# Tuning a minibinder against the O-methyltransferase MSMEI_4947

The target was the O-methyltransferase MSMEI_4947, from Mycobacteriales.

Target sequence: MTDTTGSQNTERLNAYAESAIIEDDAMTAARMRGEELGARAVSPATGALLSLLAQTGNAEHVVEIGTGVGVSSLWLLAGMPSTGVLTTIDPESEHHRAARETFADADIAPGRTRLINGAPTDVLTRLADESYDLVFVDGLPLSYPAFVTEAIRILRPGGLLVVNNASADGTIDDRESTDPRTLAAREAATIVADDDRFLPAVIPVGTGLLAAAKSR

Starting minibinder: MFDLIKFLNLSNEEVLELFKKFPYTPYELQQVKDELDFDEKDREIFEDYDIELHDLYFKIKRTDDEEERKELIKKYKKLLKEFYKFAEEVKKRQ

Structure prediction before any mutation:
């Protein structure tokens, strides 16, 4: 027996959560750049949650893997202290250019961002152990297990790992899927679940957000 | 570019206050990155400096140990001098 009332209520709550978020002109322009480039961006409610997590964690030193056109970057920056630095990594030069435009539109102060155009695995391995407050994983889904492994290393005690698209576009629980992106998402989730240092939660916002706090 | 000599003459307490109130390192490195054209080899060298300077910058801001902080600031100032020497060499080739 399917409880259609429960399903309708869940859809209504999700729609409410998304509609409760009001984005400014700089964010709207960033989303348009994303559509033009085919670069996906976090939903408004997911973005607002990223801001909330950054603020409550007092996240001064943040790494974002997958800059895209800078939508999630703006949300993270909005929650970070004004002296905080977002390191954001994307291998696509077109994303780099679009994100710079996004940050300029939003009047992000110089020095609040380190935009790195390069392969995230090359950059992450050079980052210091236990030096970052929050790591957001949102790009190059086939590499999620590697990104999560490096994020676990570079996060300070008490830091936060956040992994976007925890549902793998709705396929995370499809046992018949052979899609490499679904398999990588499952492997990344398993790495986090098997690590006793982490307290994980999957939050059903947007395409799903895995948030995991590293023990102190 | 920020005045290197002025920075090097700051006391350890003045460096800490600057780092806590202003994103000095990301700002300065971005200024150099915007001013200079790096070929592939120079870009790799820049990135090595960038990573190490930011690592020291964040450690200086966070450590509670005054003696450790003094050693980190010493390392930072030495590395910053080396970085600006590299930047000047790149500038001369343009």
């Amino acid at each position: 027996m399917t409880d259609t009332t429960g399903s309708q209520n869940t859809e209504r709550l999700n729609a409410y959560a998304e509609s409760a978020i009001i984005e400014d002109d700089a964010m709207t322009a960033a989303r348009m750049r994303g559509e033009e480039l085919g670069a996906r961006a976090v939903s408004p409610a997911t973005g607002a949650l990223l801001s909330l997590l950054a603020q409550t964690g007092n996240a001064e030193h943040v790494v974002e893997i997958g800059t895209g056109v800078g939508v999630s970057s703006l949300w993270l920056l909005a929650g970070m202290p004004s002296t905080g630095v977002l390191t954001t990594i994307d291998p696509e030069s077109e994303h780099h250019r679009a994100a710079r435009e996004t940050f300029a539109d939003a009047d992000i102060a110089p020095g609040r961002t380190r935009l790195i155009n390069g392969a995230p695995t090359d950059v992450l391995t050079r980052l210091a152990d236990e030096s970052y407050d929050l790591v957001f994983v949102d790009g190059l889904p086939l590499s999620y297990p590697a990104f999560v492994t490096e994020a676990i290393r570079i996060l300070r005690p008490g830091g936060l790992l956040v992994v976007n698209n925890a549902s793998a576009d709705g396929t995370i629980d499809d046992r018949e899927s052979t899609d490499p992106r679904t398999l990588a998402a499952r492997e990344a989730a398993t790495i986090v679940a098997d690590d006793d240092r982490f307290l994980p939660a999957v939050i059903p916002v947007g395409t799903g957000l895995l948030a995991a706090a590293k023990s102190r | 570019m920020f005045d290197l000599i002025k920075f090097l003459n700051l006391s350890n307490e003045e460096v800490l206050e600057l780092f806590k109130k202003f994103p000095y390192t990301p700002y300065e490195l971005q200024q150099v990155k915007d001013e200079l054209d790096f070929d592939e080899k120079d870009r790799e060298i820049f990135e090595d400096y960038d990573i190490e300077l930011h690592d020291l910058y964040f450690k200086i801001k966070r450590t509670d140990d005054e003696e450790e902080r003094k050693e980190l600031i010493k390392k930072y100032k030495k590395l910053l001098k080396e970085f600006y020497k590299f930047a000047e060499e790149v500038k001369k080739r343009q």

The effect of each replacement was inferred from predictions, so structures and outcomes alike were computed rather than measured.

## 1. P23V and D50L

Together, P23V and D50L seemed to diminish predicted affinity, so the starting design stayed as the reference. In a binder loop, Pro23 had rested against target Gly111, whereas Val23 met Thr83 and Val85. On binder helix 4, Leu50 kept contact with target Arg114 but could not make the salt bridge that Asp50 had. Either replacement could have been responsible.

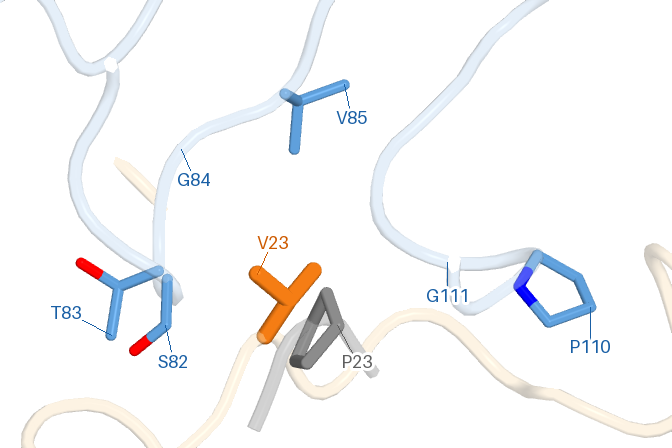
P23V near target Thr83, Val85 and Gly111, with the old side chain gray, the new one orange and target residues blue. In every panel, a dashed line is a polar contact in that particular model; the description keeps to bonds found in a majority of the models.

## 2. F58Y

The F58Y mutant's affinity was estimated to be lower than the reference's. Phe58, on binder helix 4, had leaned on the target strand residues His61 and Val85. Tyrosine kept only His61, perhaps because its added hydroxyl suited the nonpolar valine poorly.

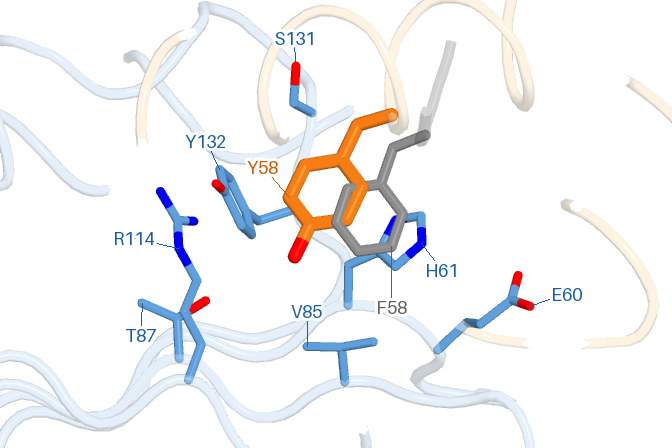
F58Y among target His61, Val85 and Tyr132.

## 3. H54N

When H54N went into the binder, predicted affinity held, and the reference was kept. Both histidine and asparagine lay against target Arg114, suggesting that this helix 4 position did not need a ring.

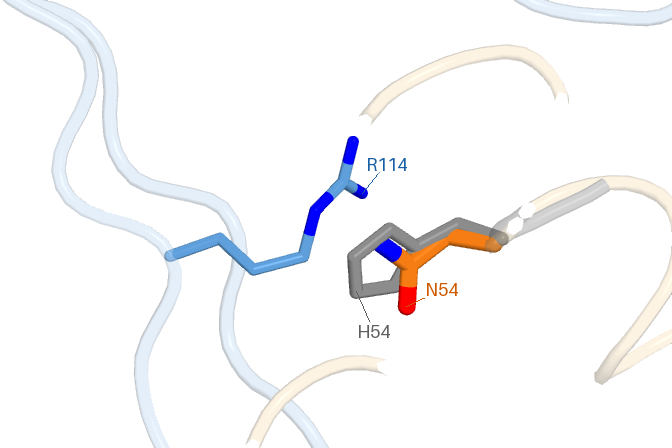
H54N beside target Arg114.

## 4. D48E and R62H

Basically, D48E with R62H pushed predicted binding far downward. On binder helix 4, Asp48 had formed a salt bridge with target Arg126, and Arg62 with target Asp133, despite the like-charged Arg156 nearby. Lengthening one side chain and largely neutralizing the other may have disturbed those pairs, but the mutant could not be placed reliably on the target.

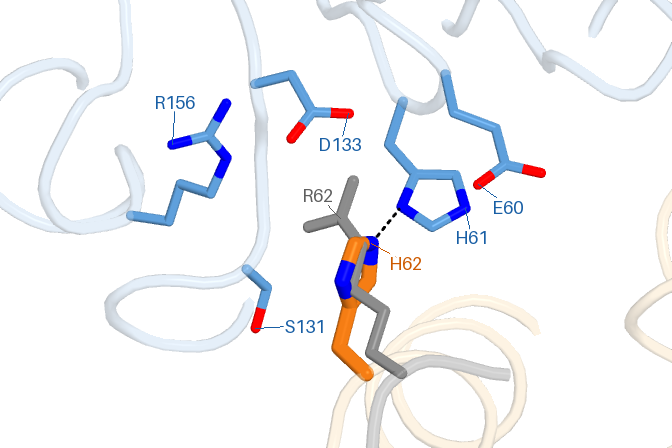
R62H near target Asp133 and Arg156.

## 5. P26K

My guess from the prediction was that P26K weakened binding. On binder helix 3, Lys26 kept proline's contacts with target Val85 and Gly111, but brought a positive charge up against Arg114. Repulsion may have outweighed a new hydrogen bond between binder His54 and target His61.

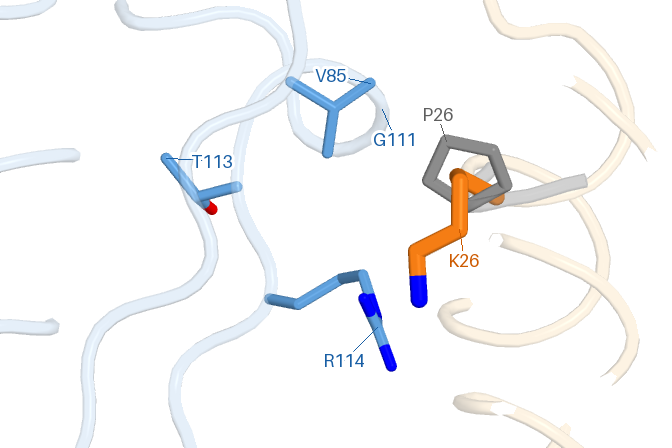
P26K beside target Val85, Gly111 and Arg114.

## 6. E47L

The takeaway for E47L: predicted binding improved greatly, and this mutant became the reference. Glu47, on binder helix 4, had formed a salt bridge with target Arg126. Leucine instead nestled against both Arg126 and the strand residue Ile116, while binder Glu44 took up a salt bridge to that arginine. The likely benefit was gaining hydrophobic contact while keeping the charge paired.

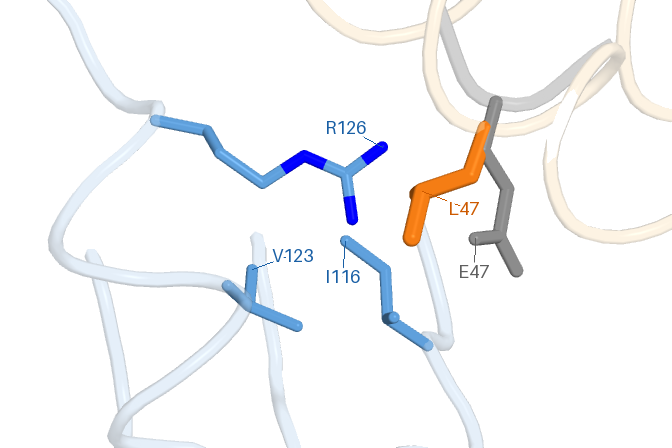
E47L among target Ile116, Val123 and Arg126.

## 7. P23E and R62L

P23E with R62L appeared to cut predicted affinity sharply. In the reference, binder Pro23 lay against target Gly111, while binder Arg62 only grazed target His61, Ser131 and Asp133. The mutant put a charge in the loop and removed one from helix 4, but yielded no trustworthy arrangement of the complex to explain the loss.

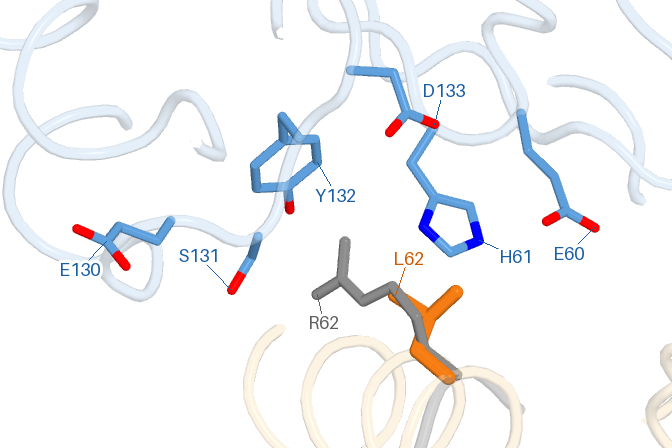
R62L laid onto the earlier design's pose, near target His61, Ser131 and Asp133.

## 8. E44F and D50E

With E44F and D50E, affinity was estimated to be far below the reference's. Binder Phe44 could not replace glutamate's salt bridge to target Arg126 and made only glancing contact. Binder Glu50 still touched target Arg114 but no longer paired with its charge, possibly because of its extra length. Helix 4 thus lost two salt bridges, whose separate costs remained unknown.

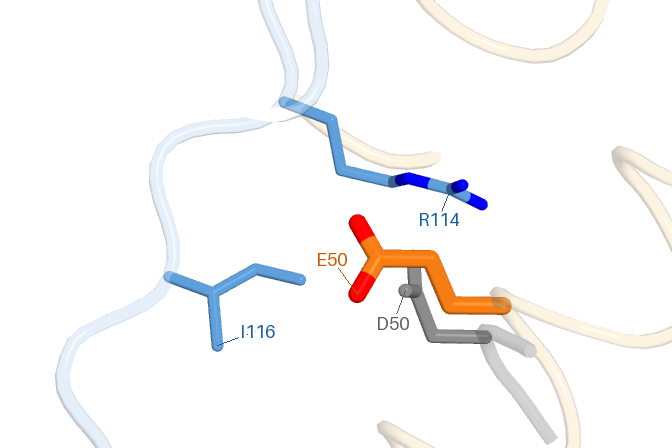
D50E beside target Arg114 and Ile116.

## 9. D50R

When D50R was put into the binder, computed affinity fell steeply. The salt bridge to target Arg114 vanished, and Arg50 merely brushed that strand. The binder shifted, making some new contacts but losing the hydrogen bond from its Lys33 to the backbone of target Leu115. Facing one arginine with another probably turned attraction into repulsion.

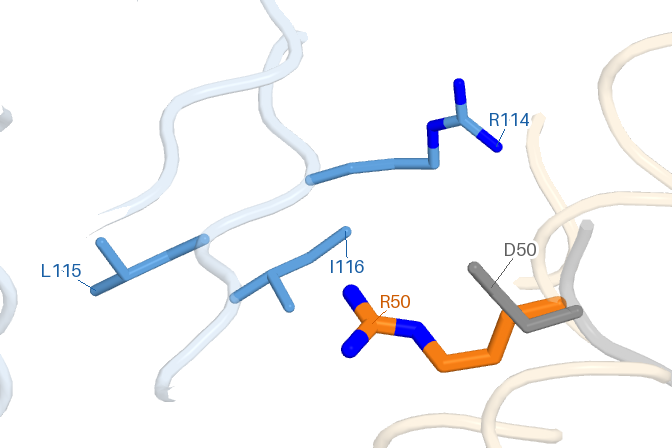
D50R alongside target Arg114, Leu115 and Ile116.

## 10. F58Y with Leu47 in place

In short, F58Y pushed modelled binding downward on this reference too. Binder Phe58 had touched target His61, Val85 and Tyr132. Tyrosine gave up the last two and hydrogen-bonded to the backbone of target Glu60, which also gained a salt bridge from binder Arg62. These polar gains apparently did not repay the lost packing.

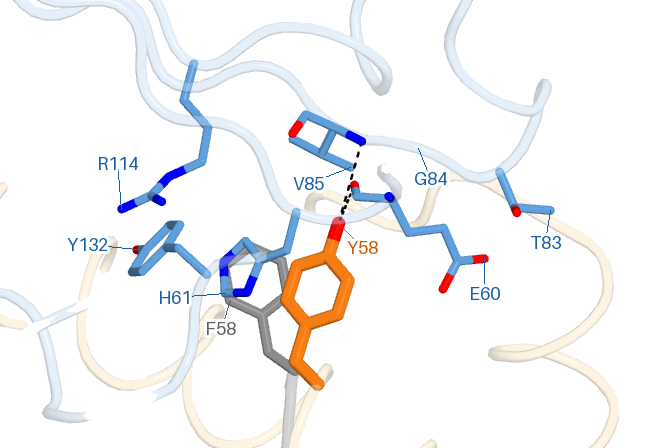
F58Y near target Glu60, His61, Val85 and Tyr132.

## 11. Q30E and E44R

My reading was that Q30E with E44R greatly weakened predicted binding. On binder helix 3, Gln30 had skimmed target Arg100, and Glu30 found no lasting partner. Binder Arg44 paired with target Asp122 but put a like charge beside Arg126, the former partner of Glu44. The binder shifted, and its Pro26 left target Val85 and Gly111. Repulsion was a plausible cause, though neither replacement was tested alone.

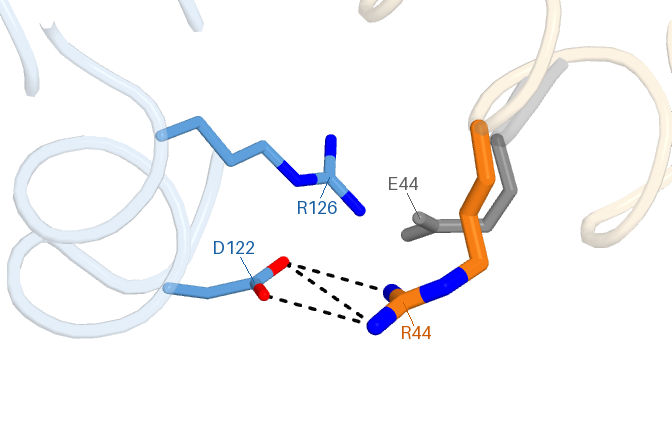
E44R beside target Asp122 and Arg126.

## 12. P23G

The upshot for P23G: predicted binding deteriorated. Without the proline ring, this binder loop position made only faint contact with target Gly111 and Thr83. Lost packing and a more flexible loop may have outweighed the contacts gained by binder Phe58, Lys61 and Arg62.

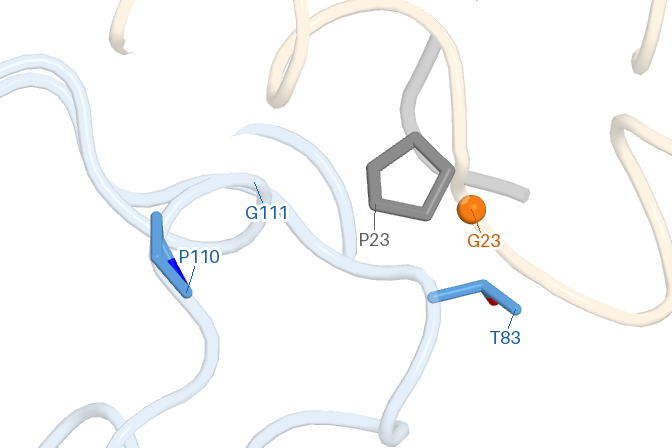
P23G near target Thr83, Pro110 and Gly111.

## 13. Q30N and F58Y

Q30N with F58Y seemed to enhance predicted affinity, and both were carried into the new reference. Where binder Gln30 had hardly reached target Arg100, the shorter Asn30 hydrogen-bonded to the backbone of target Pro110 and Thr113. Binder Tyr58 kept target His61 and Tyr132 but lost Val85. Elsewhere, binder Tyr27 reached target Gly111, and binder Lys61 hydrogen-bonded to target His61.

Only Q30N separated this mutant from mutant 10, which pointed to asparagine as the helpful change, at least alongside Tyr58.

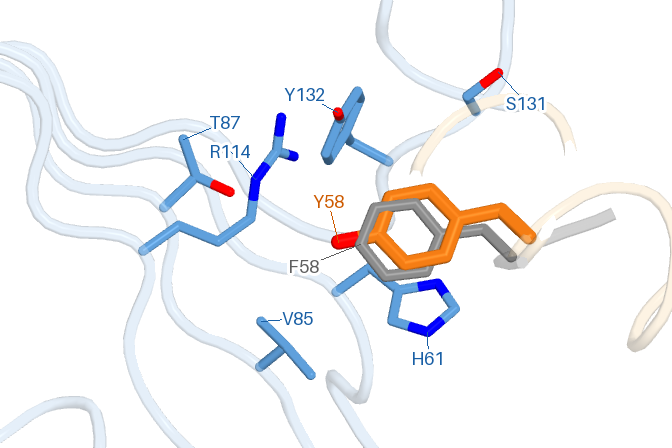
F58Y with target His61, Val85 and Tyr132.

## 14. P26V and D55E

Affinity with P26V and D55E was estimated to be close to the reference's, and neither was kept. Binder Val26 preserved proline's contacts and added target Arg114. On helix 4, Asp55 had scarcely met target Ala128, while the longer Glu55 hydrogen-bonded to its backbone and to target Tyr132. Losing the contacts just gained by binder Tyr27 and Lys61 may have offset these additions.

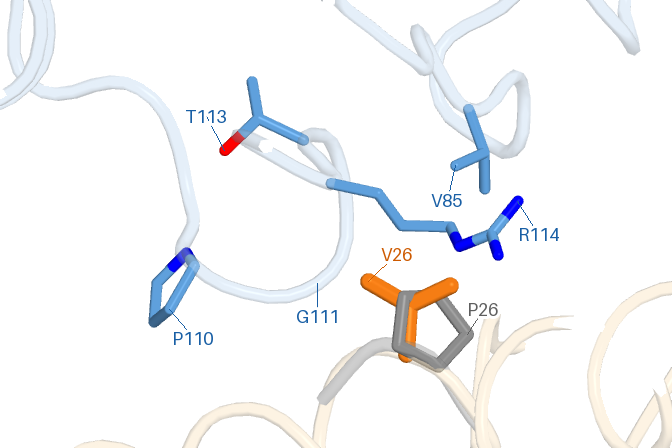
P26V beside target Val85, Gly111 and Arg114.

## 15. L47Y and K61E

When L47Y and K61E entered the binder, expected affinity dropped a long way. Tyr47 kept target Ile116 and hydrogen-bonded to the backbone of Asn117, but left Arg126, which also lost its salt bridge with binder Glu44. Further along helix 4, Glu61 still bonded to target His61 but forfeited lysine's salt bridge with Glu60. The bulkier ring, the reversed charge or both could have been to blame.

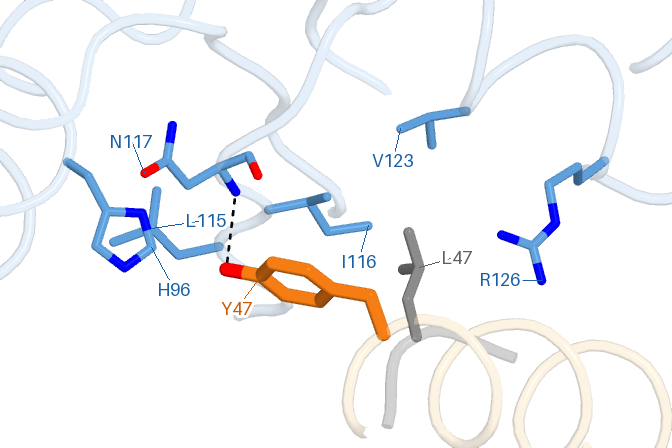
L47Y among target Ile116, Asn117 and Arg126.

## 16. K21T and Y27V

Basically, K21T with Y27V pushed predicted binding downward. Position 21, on binder helix 2, only grazed target Thr83 with either side chain. On helix 3, Tyr27 had covered target Pro110 and Gly111, whereas the small Val27 hardly reached Pro110. That lost packing offered an explanation, although the two replacements were not separated.

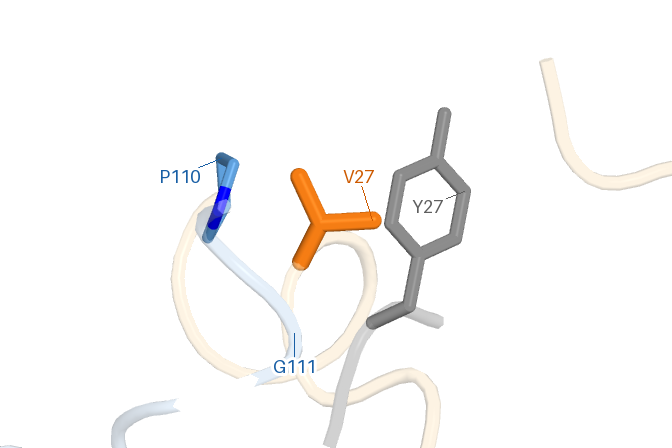
Y27V beside target Pro110 and Gly111.

## What this target wants from a binder

The best design was mutant 13, carrying E47L, Q30N and F58Y. It was predicted to bind far better than the starting design, with a confidently modelled interface.

Final sequence: MFDLIKFLNLSNEEVLELFKKFPYTPYELNQVKDELDFDEKDREIFLDYDIELHDLYYKIKRTDDEEERKELIKKYKKLLKEFYKFAEEVKKRQ

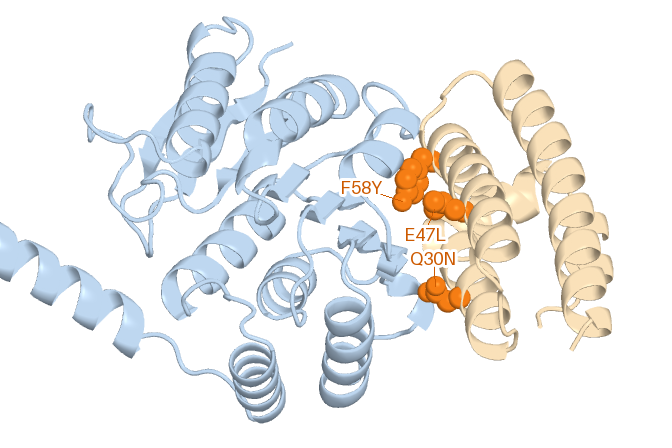
The final complex, with the target pale blue, the binder pale orange and the side chains changed by Q30N, E47L and F58Y as orange spheres.

On binder helix 4, the predictions favored leucine at 47 against target Ile116 and Arg126, with acidic Glu44 and Asp48 pairing with that arginine. They also favored the short, acidic Asp50 opposite target Arg114. An aromatic ring at 58 covered target His61, and phenylalanine beat tyrosine whenever that was the only difference. Binder Lys61 complemented target Glu60, while position 54 tolerated asparagine.

Around target Pro110 and Gly111, the preferred designs packed the rings of binder Pro23, Pro26 and Tyr27, with a short amide at 30 bonding to the target backbone. Binder Lys33 and Asp34 engaged target Leu115 and Arg100, respectively, but were never varied.

The predictions argued against positive charge near target Arg114 and against glycine at binder position 23. Less directly, paired replacements warned against disturbing the salt bridges to target Arg126, shrinking binder Tyr27 or replacing binder Arg62.